# Fitting a helical minibinder to an archaeal HEPN domain

How can a small protein cover a patch of aromatic and aliphatic side chains while also accommodating the charges around it? Burying nonpolar surface is favorable, but stripping water from a charge is costly unless a partner replaces it. The target here, an archaeal HEPN domain-containing protein, poses this problem to a 71-residue, two-helix binder.

Target sequence: MAEQSQKNIEMAESFLKRAGHKLDEAKEHLKSSHYPESISASQECIELSIKAIFMLLQKEYPKKHEFKEEAFEAVLKKIPEKLKYLDFHKLYLYSKFWLSFYIVAKYGLEKIGVGPEKLFEKEEAELALKHADKCYYGASQLRNYMKHPW

Starting binder: MISEIFREMLRVVDIINKEAEKVIEEMAKAKDPEERKAKKEEMREALREFDQKMDEMEAKFRKLEREEEEQ

Modelled complex:
Amino acid sequence: MAEQSQKNIEMAESFLKRAGHKLDEAKEHLKSSHYPESISASQECIELSIKAIFMLLQKEYPKKHEFKEEAFEAVLKKIPEKLKYLDFHKLYLYSKFWLSFYIVAKYGLEKIGVGPEKLFEKEEAELALKHADKCYYGASQLRNYMKHPW
Amino acid sequence: MISEIFREMLRVVDIINKEAEKVIEEMAKAKDPEERKAKKEEMREALREFDQKMDEMEAKFRKLEREEEEQ
Repeated sequence: MAEQSQKNIEMAESFLKRAGHKLDEAKEHLKSSHYPESISASQECIELSIKAIFMLLQKEYPKKHEFKEEAFEAVLKKIPEKLKYLDFHKLYLYSKFWLSFYIVAKYGLEKIGVGPEKLFEKEEAELALKHADKCYYGASQLRNYMKHPW
Repeated sequence: MISEIFREMLRVVDIINKEAEKVIEEMAKAKDPEERKAKKEEMREALREFDQKMDEMEAKFRKLEREEEEQ
């Protein structure tokens, strides 16, 4: 139990390290006006942050990009009282929203020859980055609490 | 109760996603710059609606969670 919990924390830390790199990439892409690339990096940050949350609160993590609602709802009952203000249900819903745009942000509408840069601009990228930042912060706070409760 | 609100919001997200996907396809097919601009604004309105719905759901969750813990 304690040894498995420590392994889960270590895996969550690995996910969060990668999520942090993706958040930095998203910020740099936004500054460079690479809006589809910023959205893709933001979505990857969101996915990794949600995986970290799953790992911190249970013994298993989802094996797919999409998470089952019932599994996440059960995990959310385990959120410490002091962290409920971070609204983890909302973070999961961000992940559901941006998952639907993963392919089109990356490849555009290939069947009609339209690249993603013609579909997504600064406002869309700023929104994705805002949600990615919230997911990363929430997952990071949960990791910190699980390591050193306050 | 919290499960019902959460699942309702998943359905709302699905509806907004389908609407946004439709608008994106219409925007991509538009040949007229003014039509393309109008469709871009429709897409942005859907994104703003999503954020509004997330804030509304958050408020409902916080209220219900306090009520359940007090009981």

All structures and binding outcomes here are computed predictions, not measurements. Mutations are made in the binder, and each mutant is compared with the parent sequence, the best design so far.

## The middle of helix 2 and its charged flanks

What does S3E+L47Y+F50M do, given that Ser3 hydrogen-bonds to target Glu73, Leu47 lies against target Phe97, Glu124 and Leu127, and Phe50 meets target Tyr94, Phe97 and His131?

Predicted binding is about the same, and the parent sequence stays. Glu3 pairs with target Lys77, Tyr47 adds target Phe101, and Met50 loses target Tyr94. Gains and losses may cancel.

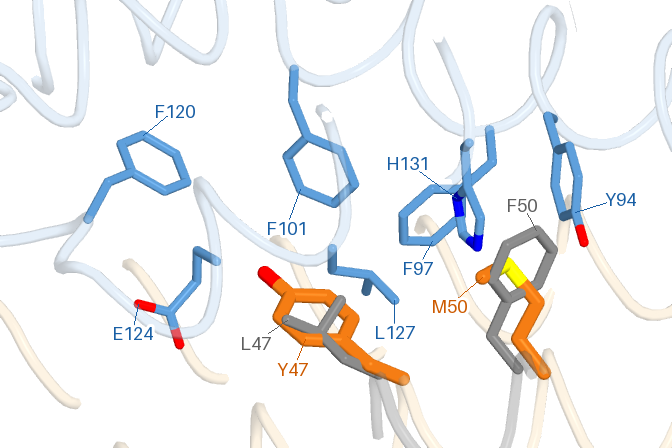
L47Y and F50M (old side chains gray, new ones orange) near target Tyr94, Phe97 and Phe101 (blue). Only one of the repeated predictions is pictured each time, with dashes for its possible hydrogen bonds; the text counts only contacts that most of the models share.

Binder Arg44 forms salt bridges with target Glu121, Glu123 and Glu124. How does R44K fare?

This mutant is predicted to bind more tightly and becomes the parent sequence. Lys44 bridges to target Glu121 and Glu124 and rests against Glu123 and Glu124, while binder Met43 shifts to target Phe101. The slimmer cation may fit this acidic cluster better.

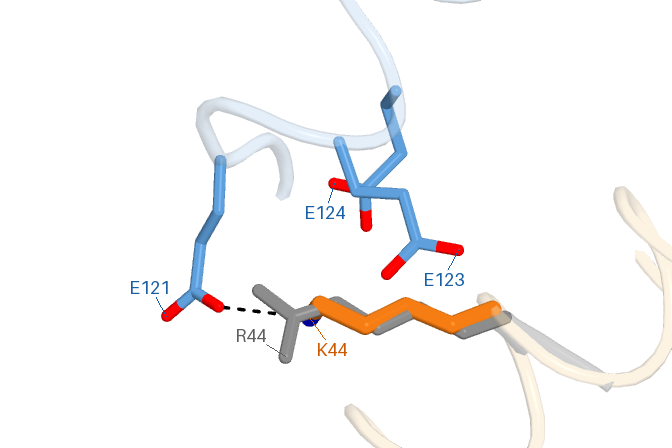
R44K with target Glu121, Glu123 and Glu124.

Binder Glu58 pairs with target Lys90 but lies against the like-charged Asp87. What follows from E58Q?

The mutation is predicted to impair binding greatly. Gln58 hydrogen-bonds to target Asp87 and touches Lys90 without a salt bridge. Losing the attraction may outweigh relieving the repulsion in this parent.

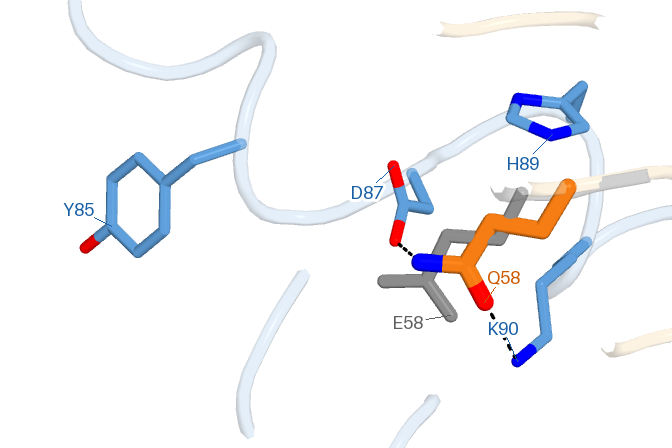
E58Q with target Asp87 and Lys90.

## Helix 1 and the adjoining face of helix 2

Near the end of helix 1, Ala28 touches target Val114. What happens with A28K?

Much weaker binding is predicted, and the binder cannot be placed reliably. A long, charged side chain may not fit beside this nonpolar target loop.

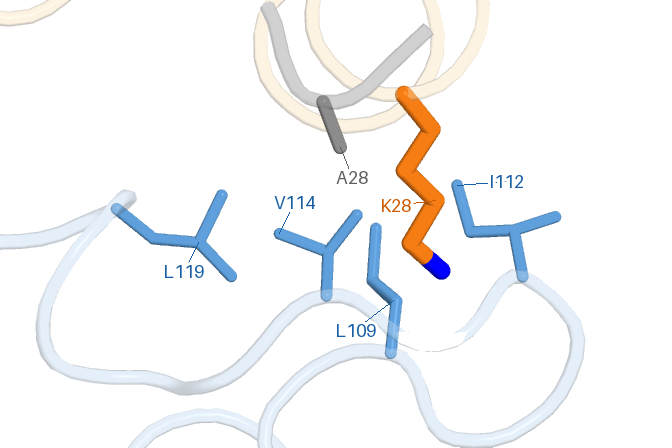
A28K, laid onto the parent's pose, with target Leu109, Ile112 and Val114.

How does L47V fare, when Leu47 now contacts target Phe97, Trp98, Glu124 and Leu127?

It is predicted to bind far more weakly. Val47 keeps target Glu124 and Leu127 but loses both aromatic rings, probably because it is too short to reach them.

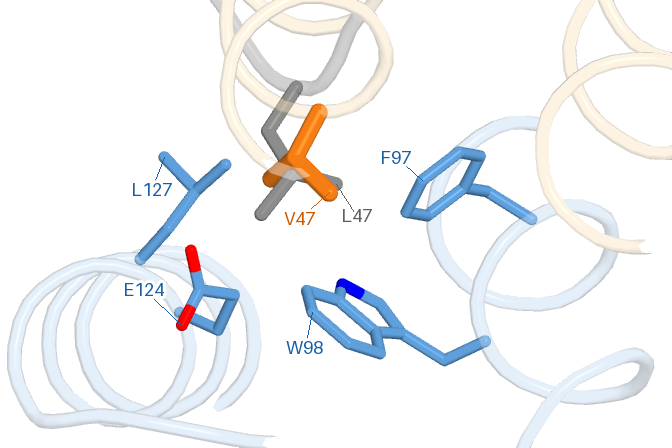
L47V with target Phe97, Trp98, Glu124 and Leu127.

Binder Glu25 only grazes target Leu109. What is the effect of E25D?

Binding is predicted to be severely impaired. Asp25 grazes the same residue, and although some contacts shift on helix 2, they do not readily explain so large an effect.

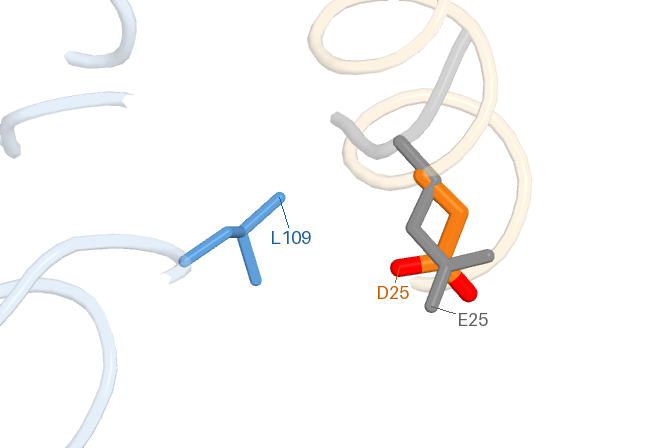
E25D beside target Leu109.

Binder Met27 rests on target Leu119. What does M27W bring?

The mutant is predicted to bind much more weakly. Trp27 adds target Lys118, but binder Ile24 loses target Phe120 and binder Lys40 loses its salt bridge to target Glu121. The bulky ring may displace its neighbors.

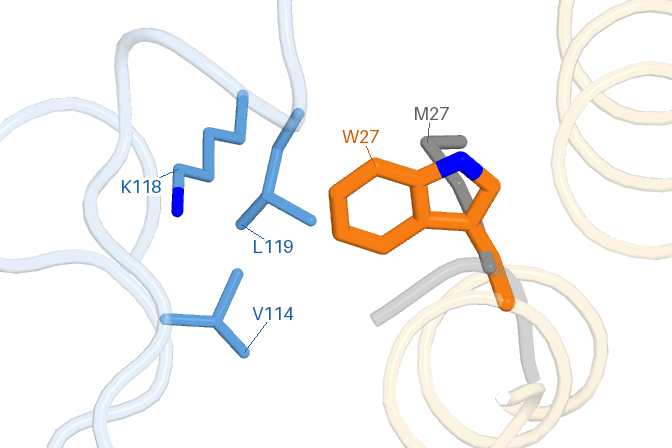
M27W with target Lys118 and Leu119.

Early in helix 1, Phe6 sits among target Glu73, Leu76, His89, Tyr92 and Leu93. How does F6M compare?

It is predicted to impair binding sharply. Met6 loses target Glu73 and Leu76, suggesting that a flexible chain fills this pocket less well than a broad ring.

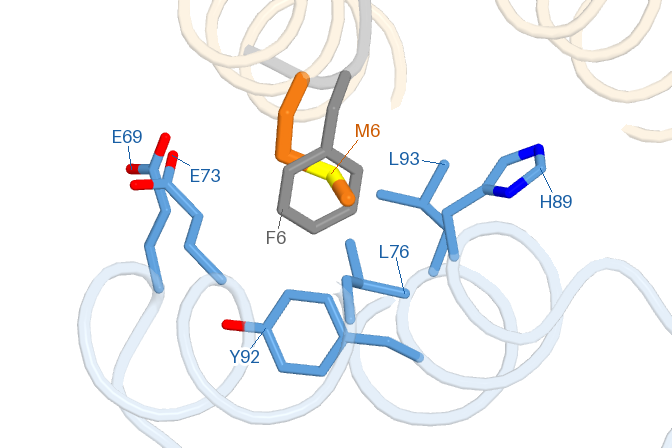
F6M with target Glu73, Leu76, His89, Tyr92 and Leu93.

## Helix 2 against the acidic cluster and aromatic patch

What comes of E25D+K44I+R48K, where Glu25 brushes target Leu109, Lys44 pairs with target Glu121 and Glu124, and Arg48 pairs with target Glu123?

The prediction is far weaker binding, with no dependable pose. Removing a cation from the acidic cluster could contribute, but E25D is already damaging alone.

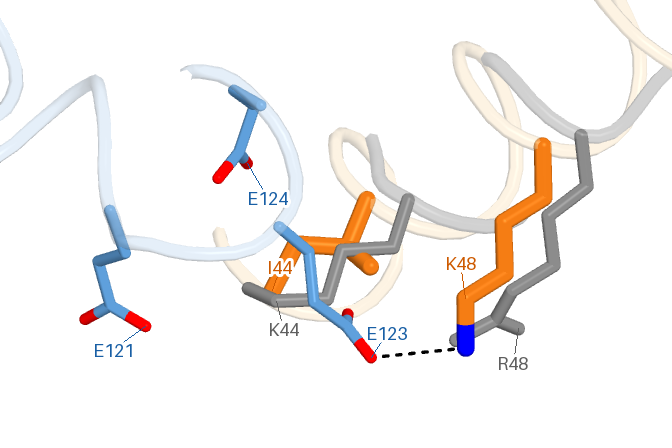
K44I and R48K with target Glu121, Glu123 and Glu124.

Binder Ala20 touches target Phe101, Phe50 meets target Tyr94, Phe97 and His131, and Glu65 skims target Lys84. What does A20L+F50L+E65A do?

This combination is predicted to bind much more weakly. Leu20 gains target Phe97, Leu50 retains only that ring, and Ala65 makes no lasting contact. Lost aromatic packing at position 50 is a plausible cause, though not an isolated one.

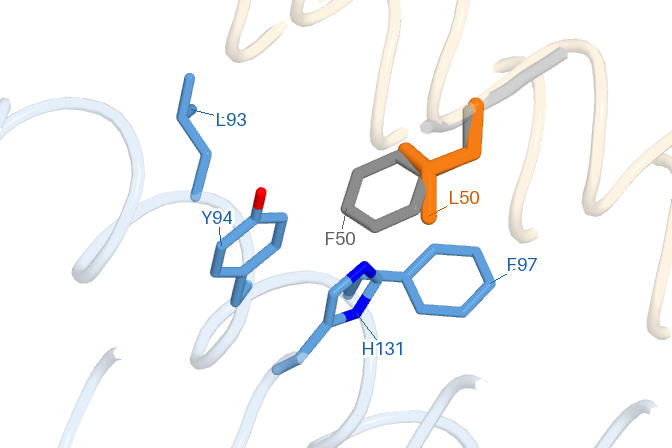
F50L with target Tyr94, Phe97 and His131.

What about F50P, which replaces the same ring against target Tyr94, Phe97 and His131?

Proline is predicted to impair binding heavily, and no reliable complex emerges. Lacking a backbone amide hydrogen, it probably distorts helix 2 as well as removing the ring.

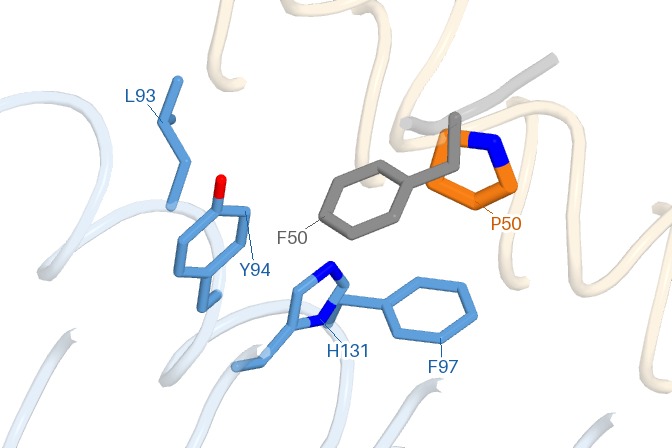
F50P with target Leu93, Tyr94, Phe97 and His131.

Binder Lys29 brushes target Ile112, Phe50 occupies the aromatic patch, and Asp51 touches target Leu127, pairs with Lys130 and hydrogen-bonds to His131. How does K29I+F50M+D51N fare?

It is predicted to bind far more weakly, and its placement is uncertain. Met50 is tolerated in an earlier combination, so suspicion falls on the lost charge at position 51, without proof.

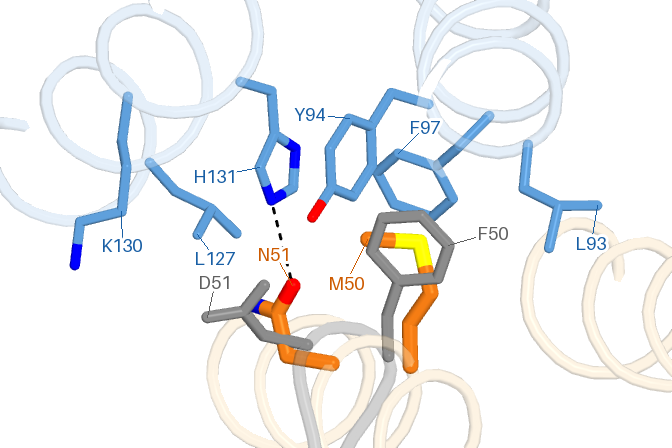
F50M and D51N with target Phe97, Lys130 and His131.

Binder Lys40 lies against target Glu121 and forms a salt bridge with it. What is the result of K40H?

The mutation is predicted to improve binding and joins R44K in the parent sequence. His40 gives up the salt bridge but contacts target Phe120 as well as Glu121, so a compact ring may suit this partly aromatic loop. Binder Lys44 also loses its bridge to target Glu124, which therefore seems dispensable.

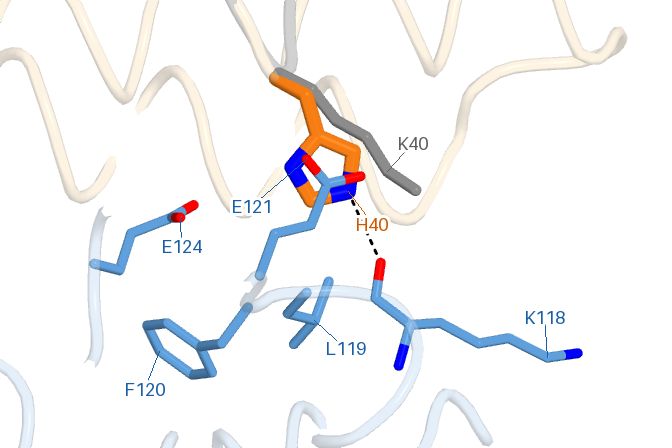
K40H with target Phe120, Glu121 and Glu124.

## The rim and center of the interface

What does E25F do at the rim, where Glu25 hardly reaches target Leu109?

This mutant is predicted to bind more weakly. Phe25 only skims target Leu109 and Ile112, while binder Lys29 loses target Ile112 and binder Ser3 its hydrogen bond to target Glu73. The ring may bury too little to compensate.

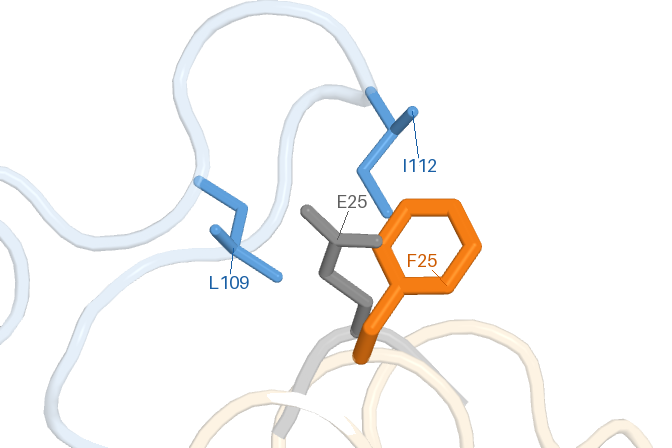
E25F with target Leu109 and Ile112.

Binder Phe6 contacts target Glu73, His89, Tyr92 and Leu93; Leu47 meets target Phe97, Glu124 and Leu127; and Met54 covers target Lys90, Leu93 and Tyr94. What follows from F6T+L47V+M54L?

Predicted binding is greatly impaired. Thr6 keeps only target Glu73 and Val47 only target Leu127, whereas Leu54 retains its partners. The single mutants at positions 6 and 47 suggest that lost packing there is responsible.

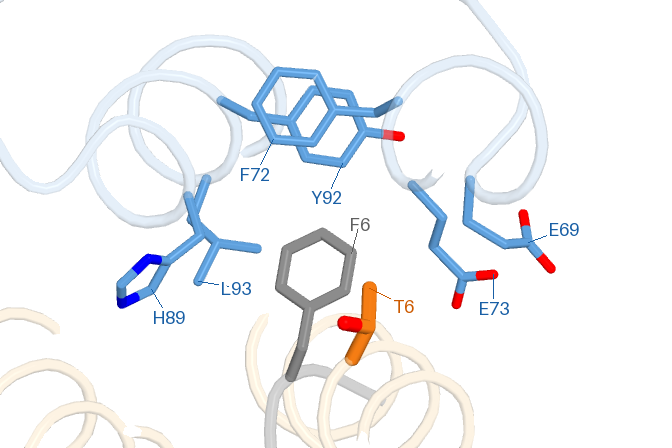
F6T with target Glu73, His89, Tyr92 and Leu93.

Binder Asp51 engages target Leu127, Lys130 and His131. How does D51M compare?

Far weaker binding is predicted, without a trustworthy pose. Methionine cannot reproduce the carboxylate's salt bridge and hydrogen bond, which probably anchor this part of helix 2.

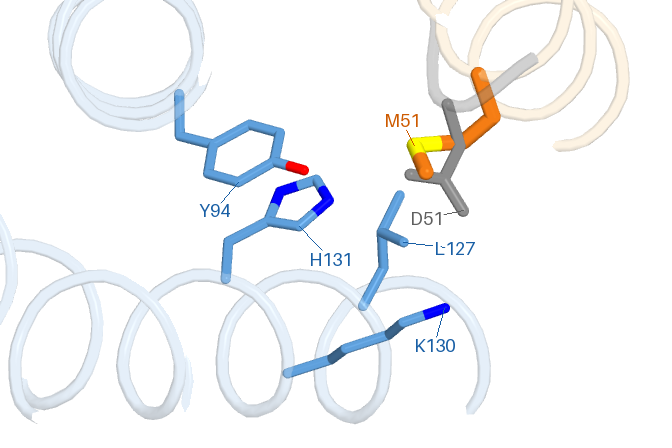
D51M with target Leu127, Lys130 and His131.

What happens with L47K, given Leu47's seat against target Phe97, Glu124 and Leu127?

Lysine is predicted to impair binding severely, leaving the binder's position unresolved. Despite the nearby glutamate, burying a charge among nonpolar groups is likely too costly.

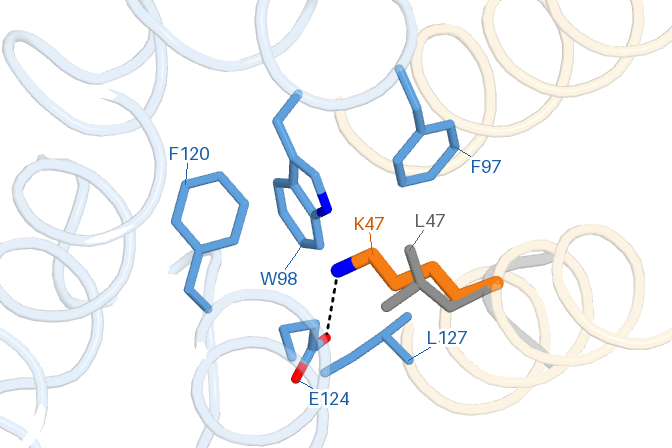
L47K with target Phe97, Trp98, Glu124 and Leu127.

Binder Ala28 still touches target Val114. What does A28Q do?

The mutant is predicted to bind much more weakly. Gln28 trades target Val114 for Leu109 and Ile112, and binder Lys29 loses target Ile112. Together with A28K, this suggests that the loop needs a small side chain here.

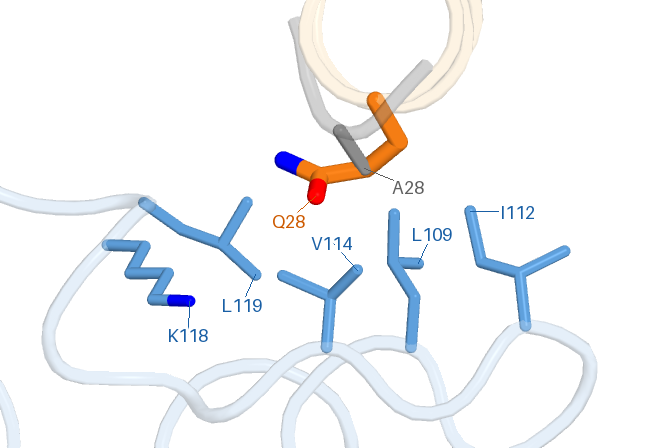
A28Q with target Leu109, Ile112 and Val114.

How does E25F+M54A+F61M fare, where Glu25 grazes target Leu109, Met54 covers target Lys90, Leu93 and Tyr94, and Phe61 meets target His89?

It is predicted to bind more tightly and becomes the parent sequence. Phe25 settles on target Ile112, Ala54 keeps only target Lys90, and Met61 retains target His89. Binder Phe50 gains target Leu93, while binder Asp14 and Asp55 pair with target Lys96 and Lys90, respectively. Smaller side chains may let helix 2 seat differently, but no mutation can be credited individually, and E25F alone is unfavorable.

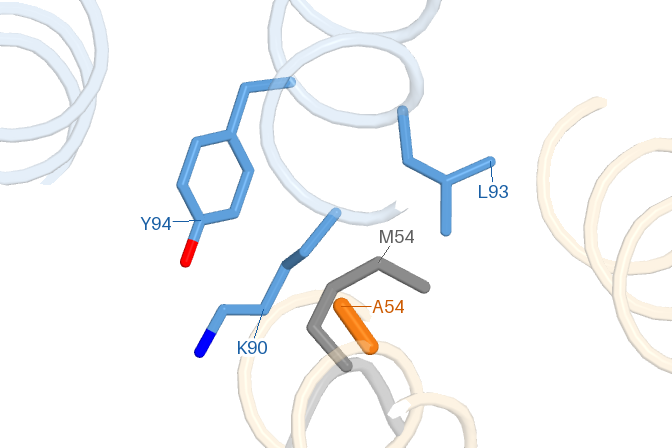
M54A with target Lys90, Leu93 and Tyr94.

## The whole interface

The best design carries E25F+K40H+R44K+M54A+F61M and is predicted to bind far more tightly than the starting binder, with a confidently modelled interface.

Final binder: MISEIFREMLRVVDIINKEAEKVIFEMAKAKDPEERKAKHEEMKEALREFDQKADEMEAKMRKLEREEEEQ

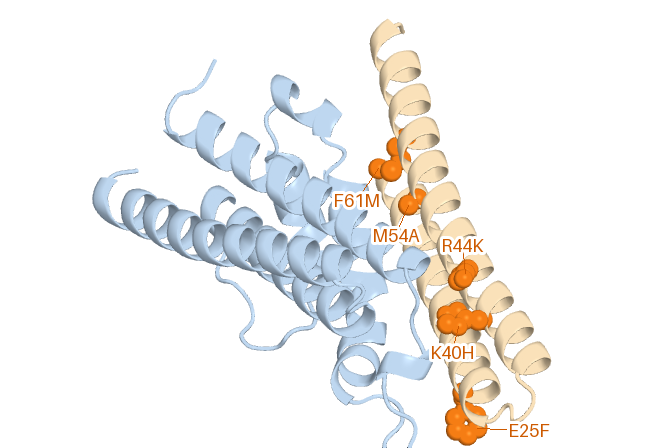
The final complex, with the target pale blue, the binder pale orange and the mutated side chains as orange spheres.

The predictions favor a binder that covers the target's nonpolar center with large side chains: phenylalanine at position 6 against target Tyr92 and Leu93, and leucine at 47 and phenylalanine at 50 around target Phe97. Tyrosine at 47 and methionine at 50 are tolerated in one combination. At the margins, they favor acidic residues at binder positions 51 and 58, near target Lys130 and Lys90, lysine at 44 facing the glutamate cluster, and histidine at 40 beside target Phe120. Binder Phe25, Ala54 and Met61 are supported only as a set.

The predictions disfavor smaller side chains at binder positions 6 and 47, lysine at 47, proline at 50, and loss of charge at 51 or 58. Beside the target's nonpolar loop, they argue against aspartate at binder position 25 and against enlarging binder Met27 or Ala28, even when the larger residue reaches new partners.